The target is a TetR family transcriptional regulator from Leptospira, or possibly one domain of it.

Target sequence: MKTKKGEKDKLRVAILDSAIRYFKENGSGASGISGIMNHAGLTTGALYSHFSSKDELFGETICRELEKLEFQLSQTFKKEKKNALKVMIETYFEEERLVEVGDGCVYTALGSDMHRSQASYRARYEKYTEKVFQLFADCIQLQFPKESAEACYEKAMVLYSGMVGAMTMARTTKNLKVAHAILAAEKKHLIQSFVAKEK

Starting nanobody, numbered sequentially along the chain: QVQLQESGGGLVQAGGSLRLSCAASGRTLSDFPMGWYRQAPGKERELVATIFRVGITNYADSVRGRFTIARDNAKNTVYLQMNSLNPEDTAVYYCNASKFRLREGTLYHYWGQGTQVTVSS

Predicted starting complex, target first:
């Protein structure tokens, strides 16, 4: 049974889900409130019933996207266990992640915009980033039980930064052959370097 | 801050069982990977079992099949069930939680004080 509060909460979520896609495609600076709200099928007035500013909308949108990322990675780890790290790397480099910018990596698309957020939002982004790194570190630890926790966490940071770096470079060109070559080289290296070999 | 308190150690005959508990205070354990370690006299501390936040577990080869790590988030407690104990399992057993703090660039370890397990032949 829907209430007025339940309808308002669903509307807030719909705004956030539309906004993240629009922000990834256009960047924060080029995204106007009217463009965001038209994409969601809503008025500018509807925005201000849920958010006090574009900066608040951006911050809440990023936090929701990072929460979804952390959840998705958690589910992959739970399902795939020792194979999770390989699956996570392969999934990151899927064709859709390159060509569908609105569905791609938030760090690649919006990392510099996240840097320009208020300190309270940057602190929240940091907490999610810690969780993402910890999940990758846990996947590495499961594959290499004798590795120290420190080494696993360092490897997680290198691995994830490498994925984001490769995707960032691949998106600097419209030449898909070049973009795919960059991604293929990094994917191959990351699998060889961080994923335990089958016997 | 996380404070960890182990309990459940003691003297047991070979082939027996013990259940160790690690209760946490200060913060919830549900967000931490947790582990049990042990240190025998004159030896380095070694990992015995790990439980990750998502519930996946892993074990040292020497205890696989005999020991079980479990987490009870409602009680903020981690357990180590030790079956088929042998004298080589004699050690001080430590509970550990660890978390990387990105802001400080440091991995923090939280250790309990340890609980003695002695297995007589």
């Amino acid at each position: 049974m829907k209430t007025k509060k339940g309808e308002k909460d669903k509307l807030r979520v719909a705004i956030l889900d539309s906004a993240i896609r629009y922000f990834k495609e256009n960047g924060s600076g080029a995204s106007g409130i009217s463009g965001i709200m038209n994409h969601a099928g809503l008025t500018t007035g509807a925005l201000y019933s849920h958010f006090s500013s574009k900066d608040e909308l951006f911050g809440e949108t990023i936090c929701r996207e990072l929460e979804k990322l952390e959840f998705q990675l958690s589910q992959t780890f739970k399902k795939e266990k020792k194979n999770a790290l390989k699956v996570m790397i392969e999934t990151y480099f899927e064709e859709e992640r390159l060509v569908e910018v609105g569905d791609g990596c938030v760090y690649t698309a919006l990392g510099s915009d996240m840097h320009r957020s208020q300190a309270s939002y940057r602190a929240r982004y940091e907490k999610y980033t810690e969780k993402v790194f910890q999940l990758f570190a846990d996947c590495i630890q499961l594959q290499f039980p004798k590795e120290s926790a420190e080494a696993c966490y360092e490897k997680a940071m290198v691995l994830y930064s490498g994925m984001v770096g490769a995707m960032t470079m691949a998106r600097t060109t419209k030449n898909l052959k070049v973009a795919h070559a960059i991604l293929a080289a990094e994917k191959k290296h990351l699998i060889q370097s961080f994923v335990a070999k089958e016997k | 801050q996380v404070q960890l308190q182990e309990s459940g150690g003691g003297l047991v005959q070979a082939g027996g069982s013990l259940r160790l508990s690690c209760a946490a205070s200060g913060r919830t354990l549900s967000d931490f990977p947790m582990g049990w370690y042990r240190q025998a006299p004159g030896k380095e501390r070694e990992l015995v079992a790990t439980i990750f936040r998502v519930g996946i577990t892993n074990y040292a080869d020497s205890v696989r099949g005999r020991f079980t790590i479990a987490r009870d988030n409602a009680k903020n407690t981690v357990y180590l069930q030790m079956n088929s104990l042998n004298p080589e399992d004699t050690a001080v057993y430590y509970c550990n939680a660890s978390k990387f703090r990105l802001r400080e660039g440091t991995l923090y370890h939280y250790w309990g004080q340890g609980t003695q397990v002695t297995v007589s032949s």

Nothing was measured: every structure and outcome here came from computational prediction.

## Candidate 1: Ile56 to Gln

Ile56, in the binder's CDR2, lay against the target's Phe77, Lys81 and Leu142. In the prediction, the Gln mutant looked like a step backward from the starting design, which remained the reference. Gln56 still reached Phe77 and Lys81 but lost Leu142. The binder's Lys99 and Arg101 gained salt bridges to target Glu130, while its His109 lost a hydrogen bond to target Glu150. A polar amide probably suited this largely hydrophobic patch less well than a branched hydrocarbon.

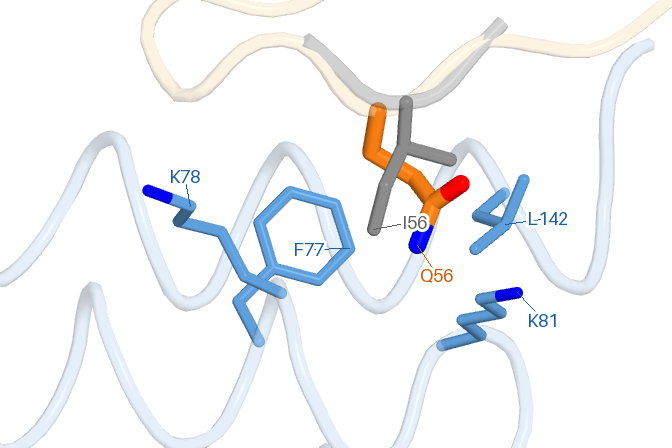
Ile56 to Gln near target Phe77, Lys78, Lys81 and Leu142, with the old side chain gray, the new one orange and the target's residues blue. Dashes in these pictures mark polar contacts in a single prediction; the text follows the consensus of the predictions, so the two can differ.

## Candidate 2: Phe52 to Asn

The ring of Phe52, also in CDR2, nestled against the target's Phe77, Asp138, Gln141 and Leu142. Asn was predicted to strongly disfavor complex formation and was dropped. The binder could not be placed reliably, so there were no new contacts to read. Most likely, a small polar side chain could not cover the surface that the ring had buried.

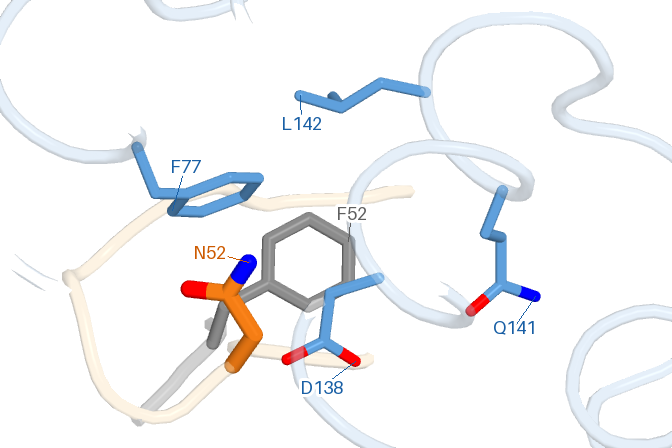
Phe52 to Asn, with target Phe77, Asp138, Gln141 and Leu142.

## Candidate 3: Pro33 to Leu, Leu102 to Ile

Pro33 in CDR1 rested on target Gln134. Leu102 in CDR3 touched the target's Thr129, Glu130 and Phe133, and its backbone hydrogen-bonded to Glu130. This variant was predicted to bind far less strongly than the reference, and neither mutation was kept.

Leu33 only grazed target Gln141, while Ile102 preserved the old contacts and added target Glu126. Losing proline's rigidity or adding a branch near the backbone might have strained a loop, but the two effects could not be separated.

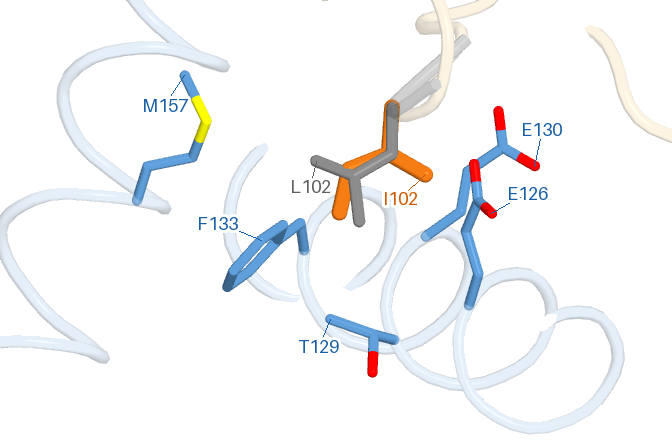
Leu102 to Ile, with target Glu126, Thr129, Glu130, Phe133 and Met157.

## Candidate 4: Phe100 to Leu, Leu107 to Phe

In CDR3, Phe100 met the target's Tyr153 and Met157, and Leu107 met its Ala149 and Glu150. Predicted binding came out about the same, so the reference stood. Leu100 retained only Tyr153, which Phe107 now reached in addition to Ala149 and Glu150. The larger side chain may have compensated for the smaller one, or both positions may simply have tolerated another hydrophobic residue.

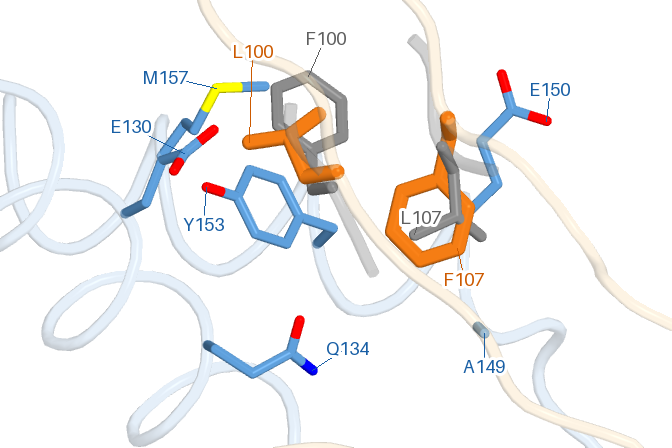
Leu107 to Phe and Phe100 to Leu, with target Ala149, Glu150, Tyr153 and Met157.

## Candidate 5: Arg53 to Lys, Leu107 to Thr

Arg53 in CDR2 formed a salt bridge with target Glu70 and a hydrogen bond to target Ser74, while Leu107 lay on target Ala149 and Glu150. The variant's modelled hold on the target was essentially unchanged, and it was not adopted. Lys53 merely brushed Glu70, and Thr107 made only faint contact with Ala149 and Glu150. This suggested that neither original side chain was essential, although small rearrangements in CDR3 could have masked a cost.

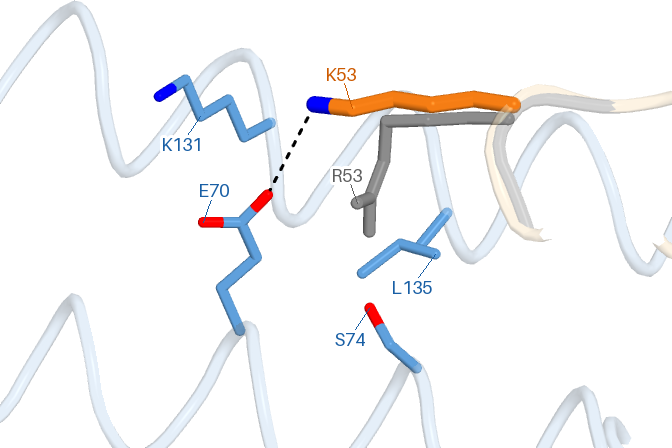
Arg53 to Lys, with target Glu70 and Ser74 among the residues drawn.

## Candidate 6: Leu29 to Ile, Phe100 to Tyr

Leu29 in CDR1 had no lasting contact with the target, whereas Phe100 sat against the target's Tyr153 and Met157. The pair was a predicted improvement and became the new reference.

Ile29 also stayed clear of the target, and Tyr100 kept the same partners, so the contacts did not explain the gain. Tyrosine preserves the ring and adds a hydroxyl, which may have suited a partly exposed site, but an indirect effect of Ile29 on its loop was also possible.

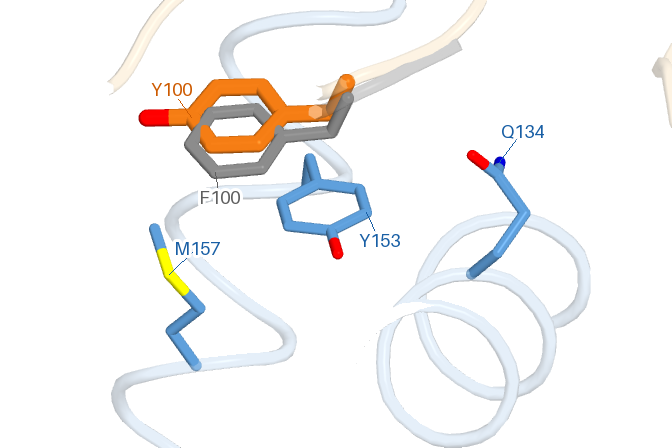
Phe100 to Tyr, with target Gln134, Tyr153 and Met157.

## Candidate 7: Phe52 to Arg

Phe52 still lay against the target's Phe77, Asp138, Gln141 and Leu142. The Arg mutant looked like a large step backward in the prediction and was discarded. The binder shifted, leaving Arg52 touching and hydrogen-bonding to Gln141 alone, and the binder's Arg53 lost its salt bridge to target Glu70. Although Asp138 offered an opposite charge, no salt bridge to it appeared. As with Asn, the likely problem was the loss of the ring against Phe77 and Leu142.

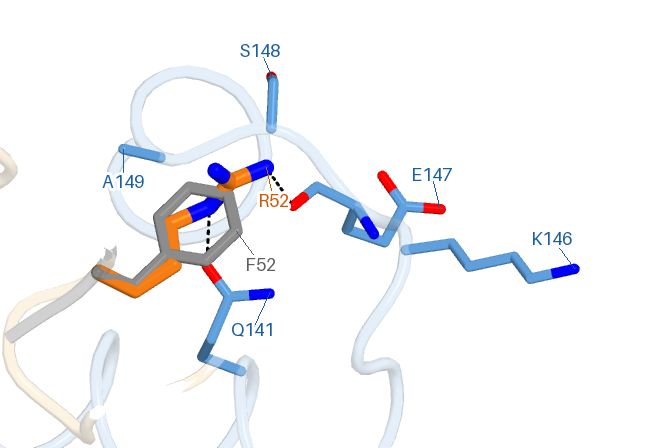
Phe52 to Arg, with the old binder laid onto the new pose beside target Gln141, Lys146, Glu147, Ser148 and Ala149.

## Candidate 8: Tyr100 to Lys

The recently introduced Tyr100 contacted the target's Tyr153 and Met157. Lys was predicted to weigh heavily against complex formation, so Tyr stayed. Lys100 touched only Tyr153. Losing Met157 was probably not the whole explanation, because the Leu100 variant had lost it too without a net penalty, albeit alongside Phe107. More plausibly, a charged, flexible side chain was costly against this hydrophobic surface.

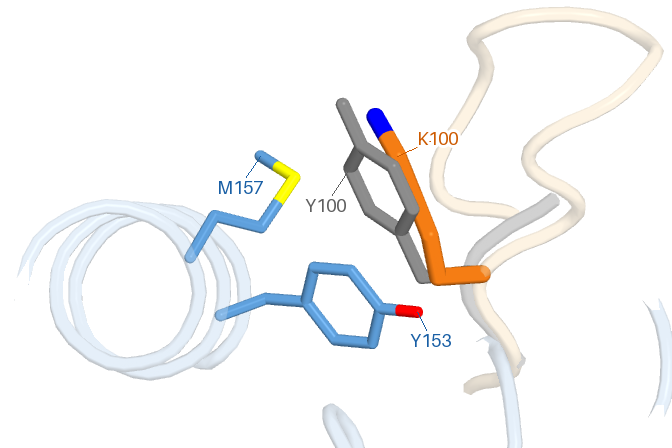
Tyr100 to Lys, with target Tyr153 and Met157.

## Candidate 9: Val54 to Phe, Ile56 to Tyr

In CDR2, Val54 touched the target's Ser74, Phe77 and Lys78, and Ile56 touched its Phe77, Lys81 and Leu142. The double mutant was expected to bind much less strongly than the reference and was set aside. No trustworthy arrangement of the complex emerged. Two added rings may have overcrowded the space around Phe77, though either mutation alone could have been responsible.

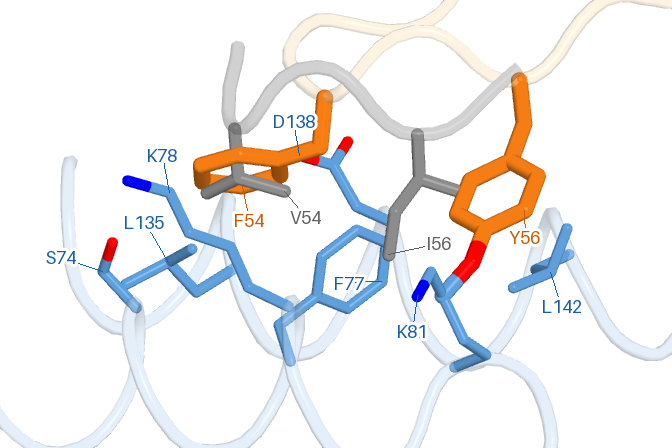
Val54 to Phe and Ile56 to Tyr, with target Ser74, Phe77, Lys78, Lys81 and Leu142.

## Candidate 10: Phe52 to Tyr, Asn58 to Ile

Phe52 contacted the target's Phe77, Asp138, Gln141 and Leu142, and its CDR2 neighbor Asn58 also leaned on Leu142. Predicted binding was worse, and the reference did not change.

Tyr52 kept Phe77 and Asp138 and hydrogen-bonded to Gln141, but it lost Leu142, which Ile58 still touched. Accommodating the hydroxyl may have pulled the ring away from its hydrophobic partner, although Ile58 could also have contributed to the decline.

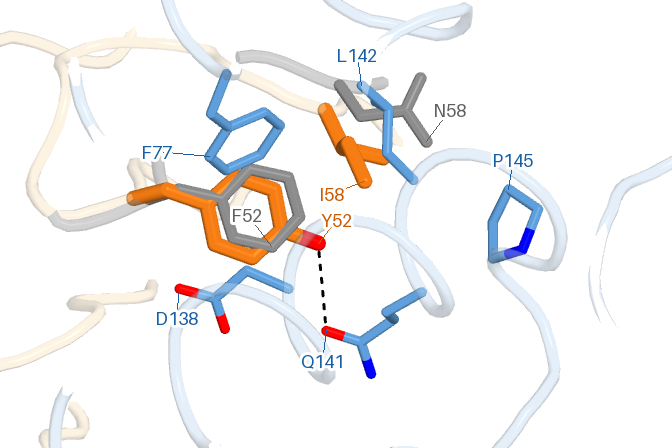
Phe52 to Tyr and Asn58 to Ile, with target Phe77, Asp138, Gln141, Leu142 and Pro145.

## Candidate 11: Ile56 to Val

Ile56 rested on the target's Phe77, Lys81 and Leu142. With Val in its place, the binder's computed hold on the target was stronger, and this candidate became the reference. Val56 touched the same residues, so the contacts gave no clear reason. Val is branched and hydrophobic like Ile but one carbon smaller. Taken with the Gln result, this suggested a snug site that preferred a compact nonpolar side chain.

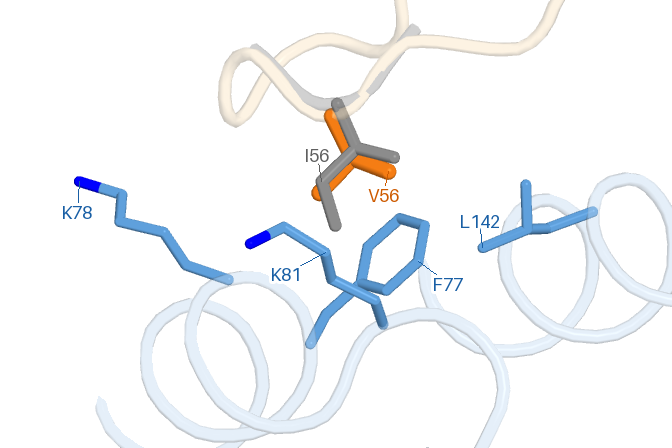
Ile56 to Val, with target Phe77, Lys78, Lys81 and Leu142.

## Candidate 12: Pro33 to Asn, His109 to Asn

In the reference, Pro33 only skimmed the target's Gln134 and Asp138, while His109 in CDR3 touched and hydrogen-bonded to target Glu150. The predicted result was an improvement, and both mutations entered the reference.

Asn33 hydrogen-bonded to Asp138, whereas Asn109 made no persistent target contact. The backbone of the binder's Tyr100 also gained a hydrogen bond to Gln134, while its Arg53 and Val54 lost target Ser74. Unlike Pro or Leu, an Asn side chain can donate a hydrogen bond to a carboxylate. That offered a plausible reason for the gain, but neither mutation was tested alone.

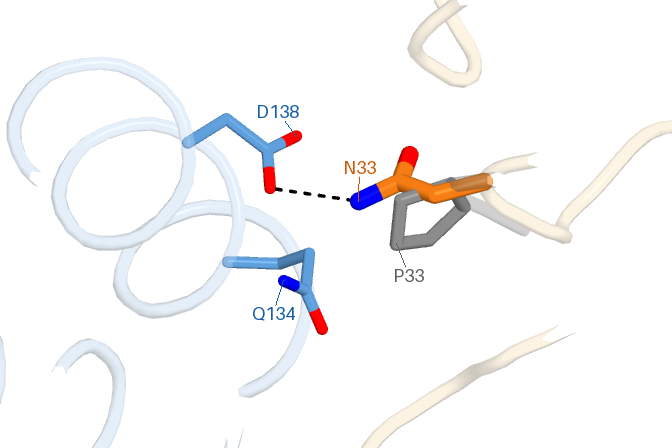
Pro33 to Asn, with target Gln134 and Asp138.

## Candidate 13: Phe52 to Ile, Arg103 to Thr

Phe52 occupied its usual place among the target's Phe77, Asp138, Gln141 and Leu142, and Arg103 in CDR3 lay against target Glu126 in a salt bridge. As modelled, this mutant looked like a major setback, and it was not retained. Its position on the target could not be predicted with confidence. Ile lacks the broad, flat face of Phe and Thr cannot form a salt bridge, so either loss, or both, might have been responsible.

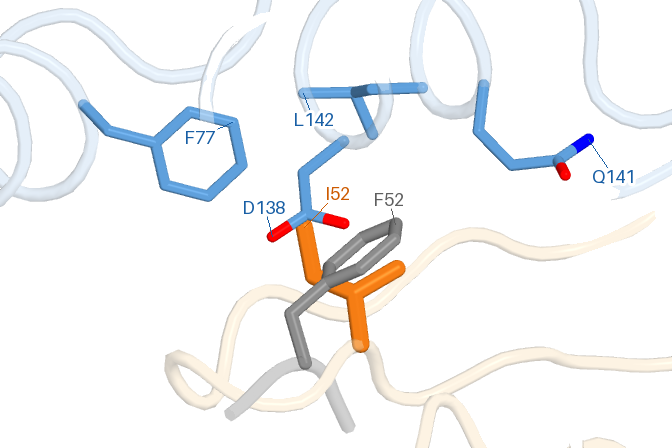
Phe52 to Ile, with target Phe77, Asp138, Gln141 and Leu142.

## Candidate 14: Phe32 to Tyr, Arg53 to Ala

Phe32 in CDR1 had no regular target partner, and Arg53 formed a salt bridge with target Glu70. The mutations were predicted to leave complex formation largely unaffected, so the reference remained. Neither Tyr32 nor Ala53 engaged the target consistently. Together with the Lys53 variant, this suggested that the Glu70 bridge added little, as is common for charge pairs exposed to water.

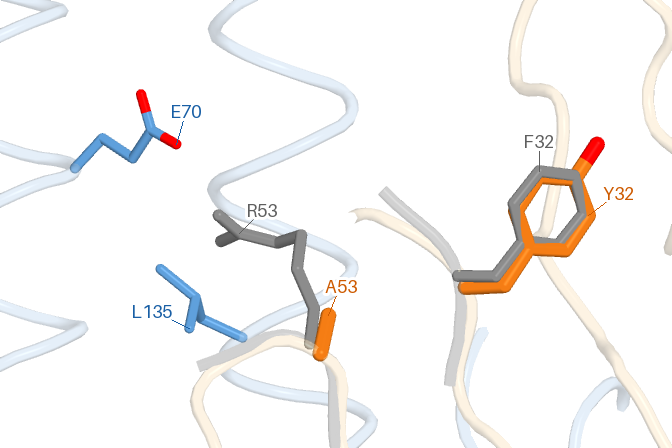
Arg53 to Ala and Phe32 to Tyr, with target Glu70 and Leu135.

## Candidate 15: Leu102 to Pro, Gly105 to Phe

Leu102 lay against the target's Glu130 and Phe133, with a backbone hydrogen bond to Glu130. Gly105, further along CDR3, just grazed target Glu150. The variant was predicted to bind far more weakly than the reference and was rejected.

Pro102 touched Glu130 and target Tyr153 but lost Phe133 and the hydrogen bond, and Phe105 found no stable partner. The binder's Tyr100 also lost its backbone bond to target Gln134, and its Arg101 lost a salt bridge to Glu130. Proline has no backbone NH to donate, and replacing glycine restricts how a loop can turn, so either mutation could have distorted CDR3.

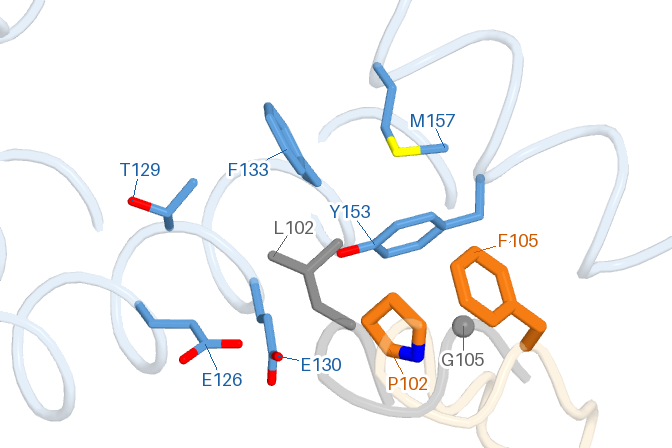
Leu102 to Pro and Gly105 to Phe, with target Glu126, Thr129, Glu130, Phe133, Tyr153 and Met157.

## The resulting design

The best design overall was candidate 12, which carried Leu29 to Ile, Pro33 to Asn, Ile56 to Val, Phe100 to Tyr and His109 to Asn. Its interface was modelled with confidence, and its predicted binding was far better than that of the starting design.

Final sequence: QVQLQESGGGLVQAGGSLRLSCAASGRTISDFNMGWYRQAPGKERELVATIFRVGVTNYADSVRGRFTIARDNAKNTVYLQMNSLNPEDTAVYYCNASKYRLREGTLYNYWGQGTQVTVSS

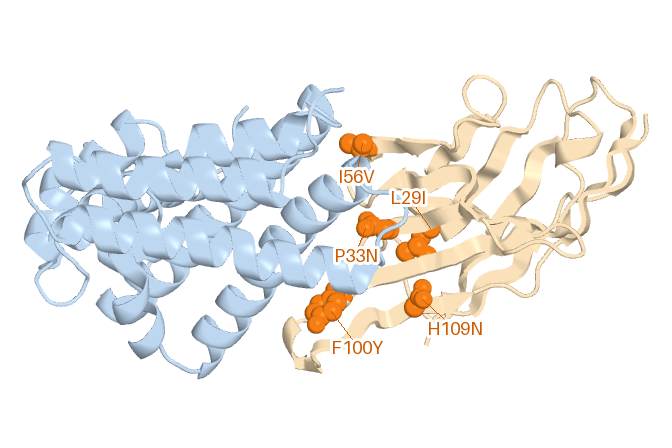
The whole final complex, with the target pale blue, the binder pale orange and the side chains that differ from the start as orange spheres.

The predictions favored a binder that covered two hydrophobic regions of the target's helices. Around target Phe77 and Leu142, they favored Phe at binder position 52, flanked by compact nonpolar residues, Val54 and Val56. At target Tyr153, they favored an uncharged, largely hydrophobic residue at binder position 100, with Tyr in the best design, while binder Leu102 covered target Phe133.

The favored polar contacts were binder Asn33 with target Asp138, the backbones of binder residues 100 and 102 with target Gln134 and Glu130, and binder Arg101 and Arg103 with target Glu130 and Glu126, though none was tested in isolation. Binder positions 53, 107 and 109 appeared more forgiving.

The predictions argued against replacing the binder's Phe52, or placing Gln at 56 or Lys at 100. On the weaker evidence of paired mutations, they also disfavored large rings at both 54 and 56, Leu33 with Ile102, and Pro102 with Phe105.